# Side-chain swaps in a nanobody against an AMP-binding enzyme C-terminal domain

The target was an AMP-binding enzyme C-terminal domain-containing protein from Paenibacillaceae.

Target sequence: MMVIDSAVIGLSLPCEGERLVACVVLRDGGSLDLAQLQAFCEPSLARYKWPTQLFILDSLPRTVVDKVDKKQLRKQLFNLIPKS

Starting nanobody, numbered sequentially along the chain: QVQLVESGGGLVQAGGSLRLSCAVSGRTSGVSIYGWFRQAPGKEREFVAGIRVSSGKTYVADSAKGRFTISRDNAKNSVYLQMDSLKPEDTALYYCAAASRLVRYGGRPTLLVDYWGQGTQVTVSS

The two are predicted to dock like this:
Amino acid sequence: MMVIDSAVIGLSLPCEGERLVACVVLRDGGSLDLAQLQAFCEPSLARYKWPTQLFILDSLPRTVVDKVDKKQLRKQLFNLIPKS
Amino acid sequence: QVQLVESGGGLVQAGGSLRLSCAVSGRTSGVSIYGWFRQAPGKEREFVAGIRVSSGKTYVADSAKGRFTISRDNAKNSVYLQMDSLKPEDTALYYCAAASRLVRYGGRPTLLVDYWGQGTQVTVSS
């Protein structure tokens, strides 16, 4: 299995609404691009539910109870998204 | 908690070289990657290069591949950016960065930076 951890978050962008973003941790040597991720979503999800951006991270931030810290993840990723 | 102080910037002719240094101090236990970013006037700060503390593995932005080399000296607690074959487009304020996570976006590596330096100016004249 190539994916060892994942999360999906919504990012609210000025004047653009909300983007659905996938955050994925891969096994060393693994690869995944957005088209591959969306192909995986096609049989199970309506298109408006597909992530439109993909970040590959080496780890996900966690709370003290070992849940993905989505608030920290949103803060960290907000500045990486192109604003054009 | 982590302090980063850059040096080595300056004015250089196109085709020339500079070596930037970043002195690292403070409590570094959460830092897994050091790196360099740059910001040209009117542009957003962009990733240049990074080095993983544990393995020494390096990551270099496409715009700098073959020209810039990141390295680290554990004994001196310092991170370096060797910049060769400089172009006017390399003119920017260069920042040292410390991070706990690497991220790839659109296939391009960058860092989720926890600590920034103040920056050192590099100006490349034609």

All structures and outcomes here are computed predictions, and none was checked at the bench.

## Arginine 104 to glutamate

With arginine 104 changed to glutamate in the binder's CDR3, the predicted hold on the target loosened. Arg104 had made a main-chain hydrogen bond with Ile56, on a target strand, and the mutant could not be placed reliably. Glutamate can make the same backbone bond, so the reversed charge may have been the problem. The starting design remained the template, meaning the best design so far.

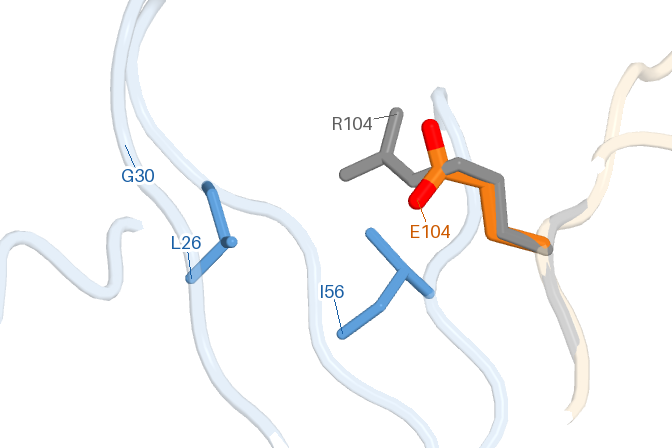
Arginine 104 to glutamate near target Leu26, Gly30 and Ile56, with the old side chain gray, the new one orange and target residues blue. Dashes in these pictures mark polar contacts in a single prediction; only those that persist from model to model count as bonds in the text.

## Arginine 104 to leucine

Relative to the template, arginine 104 to leucine made the predicted interaction neither stronger nor weaker. Leu104 kept the backbone bond to target Ile56 and also rested against that residue, while binder Arg101 gained a hydrogen bond to the backbone of target Ser59. Evidently the positive charge was dispensable, but the swap was not kept.

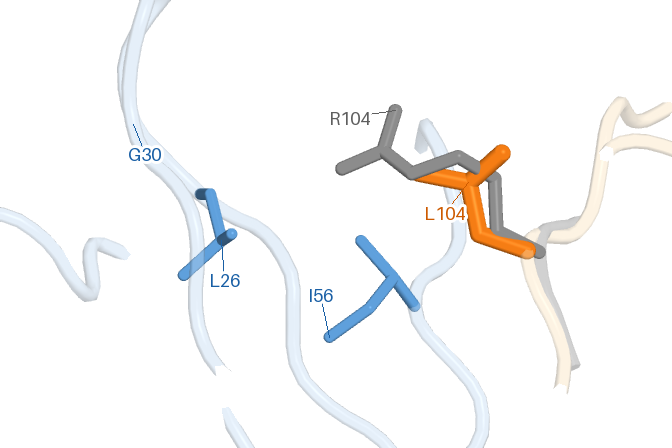
Arginine 104 to leucine, with target Leu26, Gly30 and Ile56.

## Leucine 112 to tyrosine

Honestly, the leucine 112 to tyrosine mutant looked like a big step backward in the prediction. This CDR3 leucine had nestled against Gln76, Leu77 and Leu80 on a target helix, and with tyrosine no dependable binding mode emerged. A long, rigid ring with a polar tip probably fitted that largely greasy patch poorly.

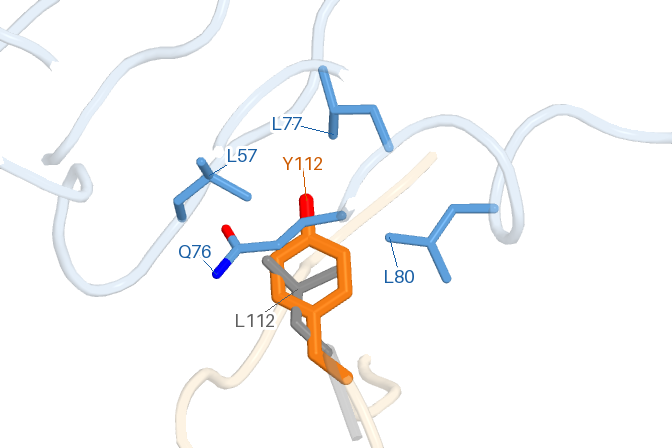
Leucine 112 to tyrosine beside target Leu57, Gln76, Leu77 and Leu80.

## Tyrosine 105 to histidine

As for tyrosine 105 to histidine, also in CDR3, it was predicted to bind about like the template. Tyr105 had hydrogen-bonded to target Gln53 and lain against Gln53, Phe55 and Pro82. Histidine kept the bond and the Phe55 and Pro82 contacts, and binder Arg101 again reached the target's Ser59 backbone. A smaller polar ring seemed able to do much the same job. The template stayed as it was.

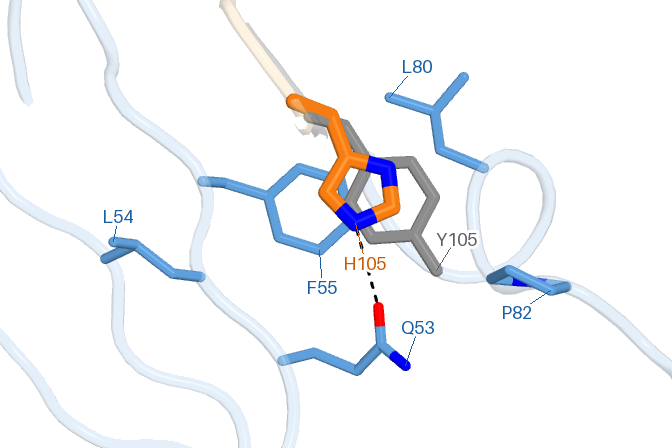
Tyrosine 105 to histidine, with target Gln53, Phe55, Leu80 and Pro82.

## Arginine 52 to valine

Once arginine 52 was changed to valine, the modelled grip on the target loosened sharply. From CDR2, Arg52 had formed a salt bridge with Asp58 in a target loop. Valine is short and uncharged and cannot replace that pairing, which likely explains why the mutant had no convincing placement.

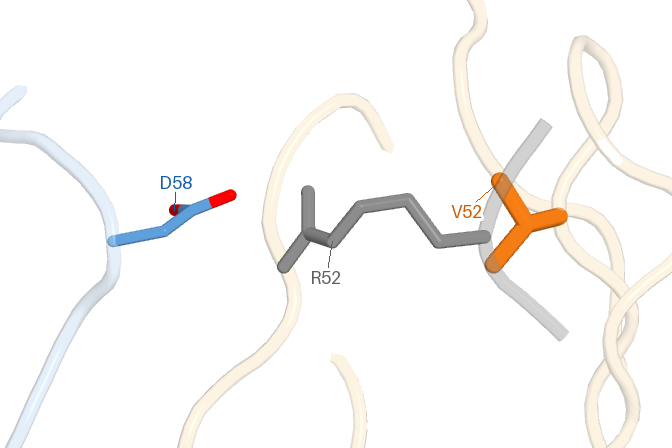
Arginine 52 to valine, with target Asp58.

## Arginine 104 to tyrosine

Compared with the template, arginine 104 to tyrosine left the computed interaction about the same, and it was not adopted. Like leucine, tyrosine preserved the backbone bond and leaned on target Ile56, and the bond from binder Arg101 to the target's Ser59 backbone reappeared. With three quite different side chains tolerated, this position seemed to work mainly through its main chain, glutamate being the exception.

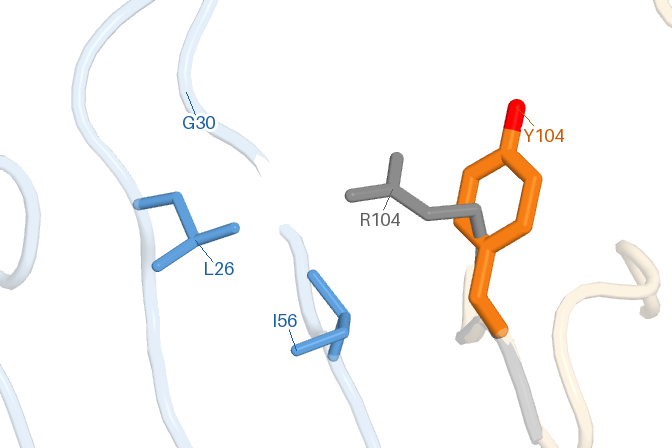
Arginine 104 to tyrosine near target Leu26, Gly30 and Ile56.

## Leucine 112 to glutamine

Frankly, the leucine 112 to glutamine mutant looked like a major setback for predicted binding. Leucine's contacts with target Gln76, Leu77 and Leu80 gave way to an uncertain complex. Glutamine is closer to leucine in size than tyrosine is, so bulk alone could hardly explain both results. The helix appeared to need a nonpolar partner of the right shape.

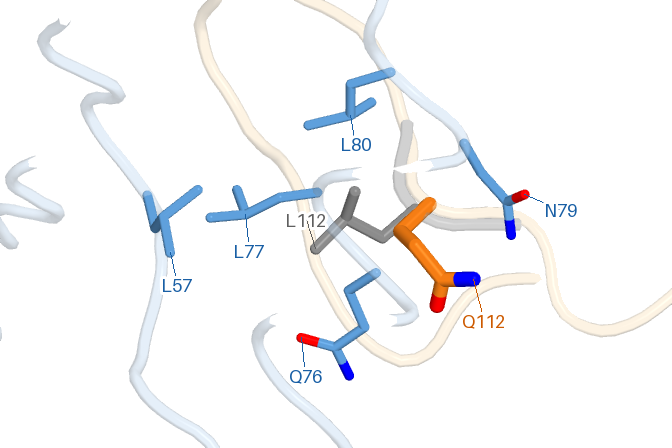
Leucine 112 to glutamine among target Leu57, Gln76, Leu77 and Leu80.

## Arginine 101 to tyrosine with tyrosine 105 to threonine

Regarding arginine 101 to tyrosine plus tyrosine 105 to threonine, this CDR3 pair was predicted to bind far more loosely. Arg101 had hydrogen-bonded to Ser59 and touched Pro61 in the target loop, while Tyr105 had engaged target Gln53, Phe55 and Pro82. The mutant found no trustworthy position. Losing either the flexible cation or the ring could have hurt, and this mutant could not separate the two.

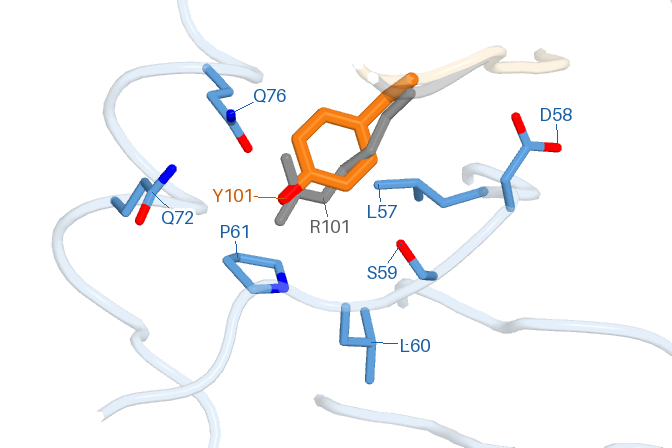
Arginine 101 to tyrosine, with target Asp58, Ser59, Pro61 and Gln76.

## Threonine 110 to serine

With threonine 110 changed to serine in CDR3, the binder's predicted hold tightened. Thr110 had pressed on target Leu80, whereas serine only grazed it. The gains came elsewhere: binder Leu112 reached target Leu57, binder Asp114 hydrogen-bonded to target Gln76, and framework Glu44 met target Pro82. Removing a methyl group may have let the loop settle more comfortably against the target. This mutant became the template.

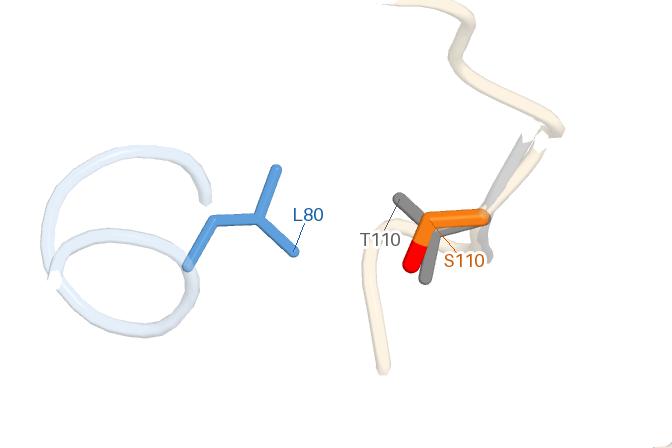
Threonine 110 to serine next to target Leu80.

## Arginine 101 to lysine

Against the new template, arginine 101 to lysine made the predicted interaction weaker. In that template, Arg101 lay against target Pro61. Lysine instead touched and hydrogen-bonded to target Ser59, giving up the proline contact. Positive charge alone was apparently not enough, and arginine's flat guanidinium group may have suited this loop better.

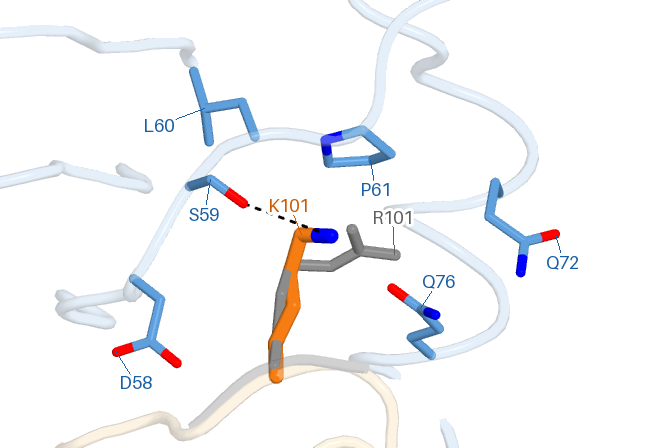
Arginine 101 to lysine, with target Asp58, Ser59, Leu60 and Pro61.

## Isoleucine 33 to methionine with valine 103 to asparagine

The mutant combining isoleucine 33 to methionine and valine 103 to asparagine honestly looked like a large step backward in the model. Ile33 in CDR1 had only brushed target Asp58, but Val103 in CDR3 had sat against target Phe55, Leu57 and Leu80. No reliable complex was obtained. A polar amide in that hydrophobic cluster was the likelier culprit, although neither swap was tried alone.

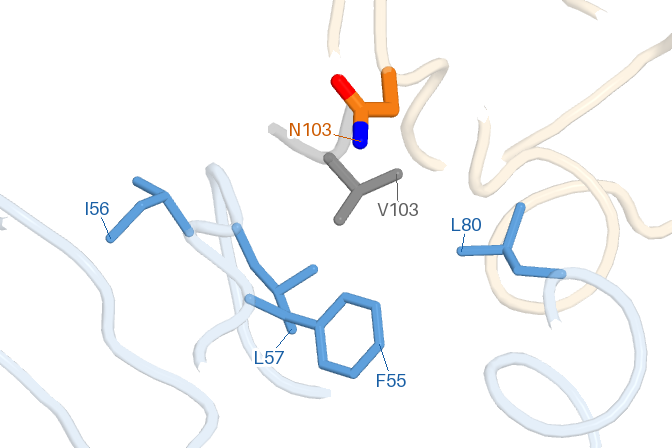
Valine 103 to asparagine, laid onto the earlier design's pose, with target Phe55, Ile56, Leu57 and Leu80.

## Serine 110 to asparagine

As for serine 110 to asparagine, it was predicted to bind more loosely than the template. Both side chains made only glancing contact with target Leu80, so the contacts did not explain the difference. Since threonine had also trailed serine, a larger side chain may have been awkward for the loop here.

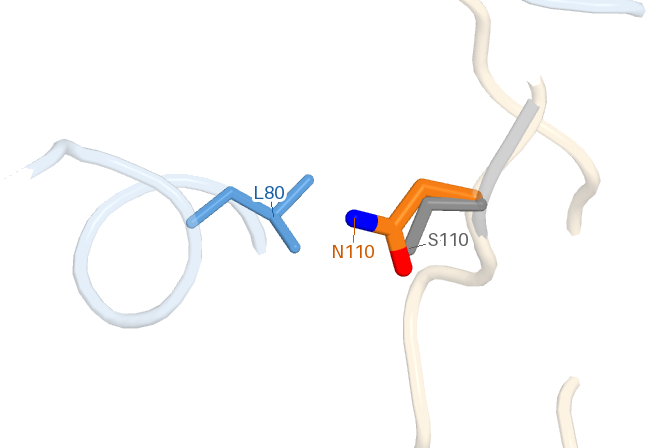
Serine 110 to asparagine beside target Leu80.

## Serine 100 to alanine

When serine 100 was changed to alanine in CDR3, the predicted hold on the target tightened greatly. Ser100 had lightly touched target Asp58 and Gln76. Alanine kept just the faint Asp58 contact, and the backbone of binder Leu112 gained a hydrogen bond to target Gln76. Perhaps the hydroxyl had been partly buried without a good partner, or had hindered Gln76, though such small contact changes hardly accounted for so large a gain. This mutant, which also carried Ser110, became the template.

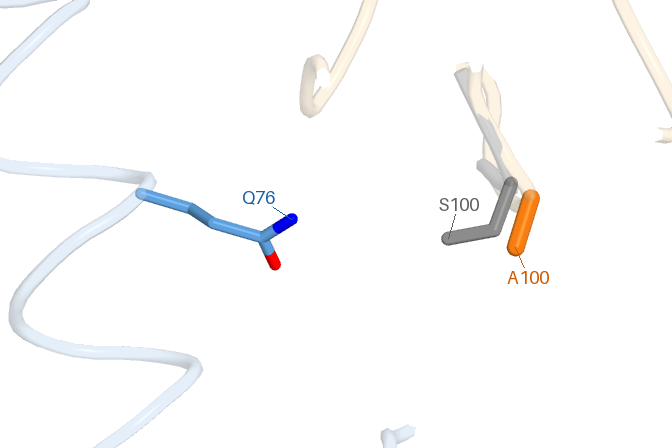
Serine 100 to alanine, with target Gln76.

## Serine 55 to asparagine

Relative to that template, serine 55 to asparagine left predicted binding essentially unchanged. Neither residue at this CDR2 position made lasting contact with the target. Trading one small polar side chain for another away from the interface would be expected to do little, and the swap was not retained.

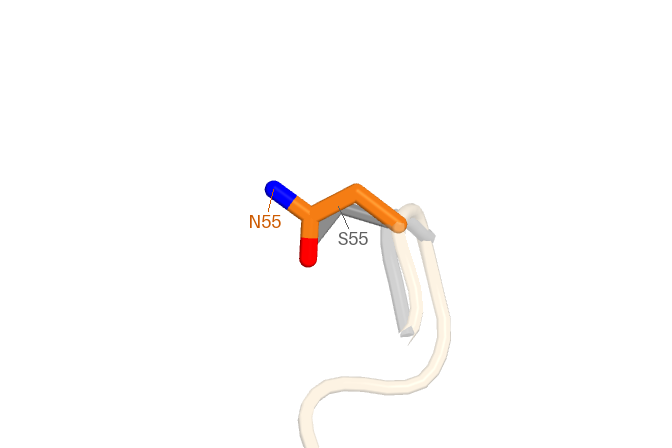
Serine 55 to asparagine, with no target residue close enough to be drawn.

## Serine 110 to glycine

Honestly, the serine 110 to glycine mutant looked like a step backward in the prediction. Serine's light touch on target Leu80 disappeared, and glycine may also have made the loop floppier. Smaller was therefore not simply better. Serine came out ahead of threonine, asparagine and glycine, suggesting a narrow preference for a small, unbranched side chain.

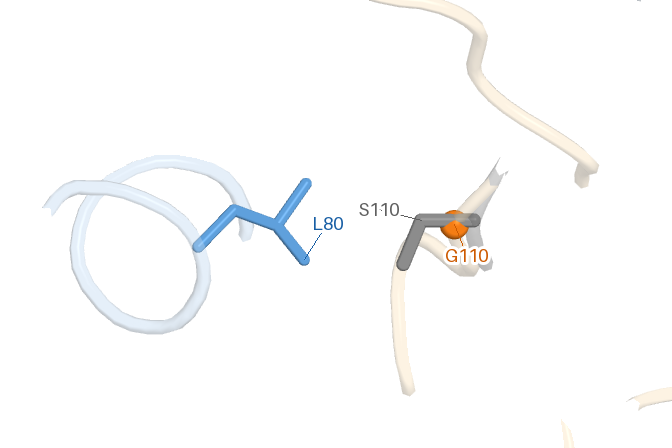
Serine 110 to glycine near target Leu80.

## Leucine 102 to isoleucine with leucine 112 to glycine

Regarding leucine 102 to isoleucine plus leucine 112 to glycine, both in CDR3, the mutant was predicted to bind much more loosely and had no well-defined placement. Leu102 had hydrogen-bonded through its backbone to target Asp58. Leu112 had covered target Leu57, Gln76 and Leu80, with its own backbone bonded to Gln76. Stripping away that side chain would fit the earlier losses at 112, but isoleucine's branching close to the main chain could also have disturbed the Asp58 bonding.

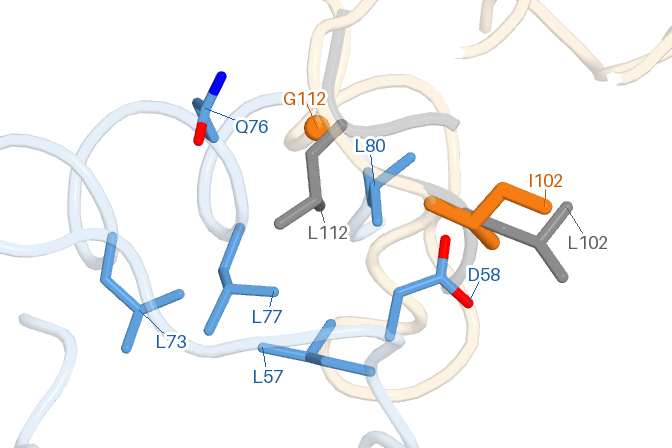
Leucine 112 to glycine and leucine 102 to isoleucine, laid onto the earlier design's pose, with target Leu57, Asp58, Gln76, Leu77 and Leu80.

## Arginine 101 to tyrosine

With arginine 101 to tyrosine as the only swap, the modelled hold loosened dramatically. In this template, Arg101 hydrogen-bonded to both the side chain and backbone of target Ser59 and rested on Pro61. Tyrosine touched both residues but lost the hydrogen bonding. Together with the lysine result, this suggested that the loop needed arginine's combination of hydrogen-bond donors and shape. The swap could also have been enough to spoil the earlier pairing with Thr105, although that was on a different template.

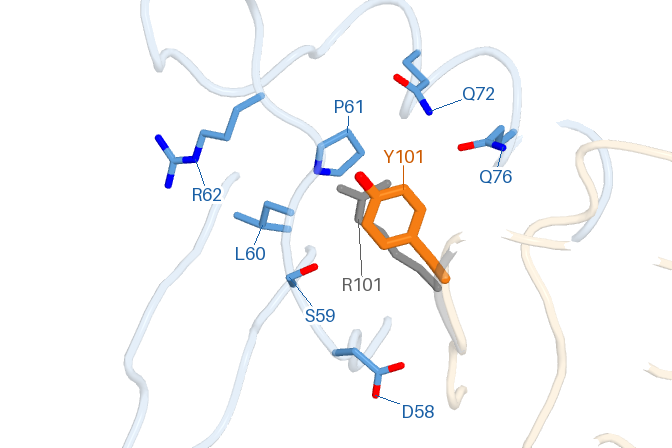
Arginine 101 to tyrosine beside target Asp58, Ser59, Pro61 and Arg62.

## Glycine 106 to aspartate with proline 109 to isoleucine

Compared with the template, glycine 106 to aspartate plus proline 109 to isoleucine made the predicted interaction stronger. Neither CDR3 position had been in steady contact with the target. Asp106 now hydrogen-bonded to Gln53 on the target strand, a natural pairing of carboxylate and amide, while Ile109 still made no lasting contact. The new bond was a plausible contributor, but replacing a glycine and a proline can also reshape a loop, so the credit stayed with the pair. Both were carried forward.

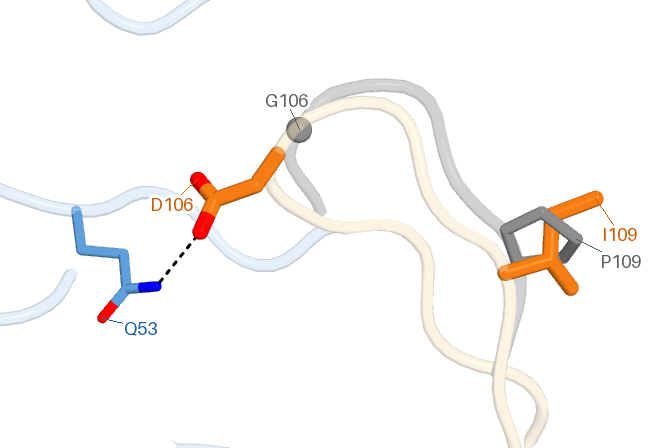
Glycine 106 to aspartate and proline 109 to isoleucine, with target Gln53.

## Leucine 102 to tyrosine with valine 103 to tyrosine

The mutant with leucine 102 to tyrosine and valine 103 to tyrosine frankly looked like a severe setback in the prediction. The template's Leu102 backbone bonded to target Asp58, and its Val103 fitted against target Phe55, Leu57 and Leu80. With both tyrosines, the binder could not be positioned with any certainty. Adjacent bulky rings may have crowded this stretch away from the target, though their separate effects were unknown.

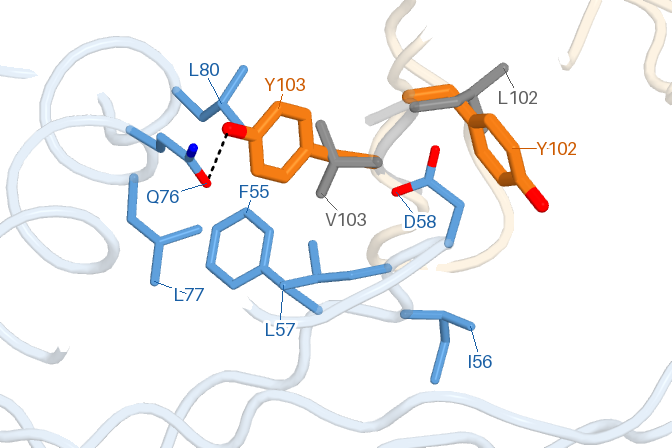
Valine 103 to tyrosine and leucine 102 to tyrosine, with target Phe55, Leu57, Asp58 and Leu80.

## The resulting design

The best design overall carried four swaps: serine 100 to alanine, glycine 106 to aspartate, proline 109 to isoleucine and threonine 110 to serine. It was predicted to bind far better than the starting nanobody, and its interface was modelled with confidence.

Final sequence: QVQLVESGGGLVQAGGSLRLSCAVSGRTSGVSIYGWFRQAPGKEREFVAGIRVSSGKTYVADSAKGRFTISRDNAKNSVYLQMDSLKPEDTALYYCAAAARLVRYDGRISLLVDYWGQGTQVTVSS

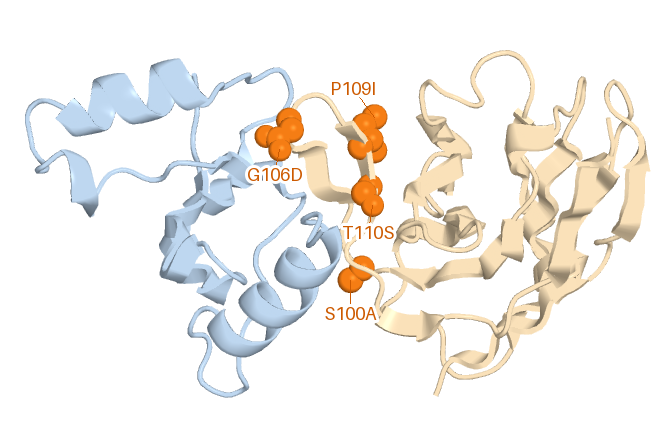
The whole final complex, with the target pale blue, the binder pale orange and the side chains that differ from the start as orange spheres.

## What this target wants from a binder

At the target's Asp58 to Pro61 loop, the predictions favored two binder arginines: Arg52 for the salt bridge with Asp58, and Arg101 for Ser59 and Pro61. Alongside them, the main chain of binder Leu102 bonded to Asp58 and that of Arg104 to Ile56. Position 104 accepted arginine, leucine or tyrosine, but not glutamate.

On the hydrophobic surface between the target's strand and helix, the predictions favored compact aliphatic side chains. Binder Val103 met Phe55, Leu57 and Leu80, and binder Leu112 met Leu57, Gln76 and Leu80. The evidence was firmer for 112, since 103 was only changed in pairs. A ring at binder position 105 covered Phe55, with histidine serving about as well as tyrosine when tried.

Around that core, the final model had hydrogen bonds from binder Asp106 to target Gln53, from binder Tyr105 to the target's Leu80 backbone, and from binder Asp114 and the Val113 backbone to target Gln76. The predictions favored alanine at 100, serine at 110, and Asp106 together with Ile109. They argued against removing the charge at 52, putting lysine or tyrosine at 101, moving away from serine at 110, and placing polar or bulky residues at 112 and probably at 103.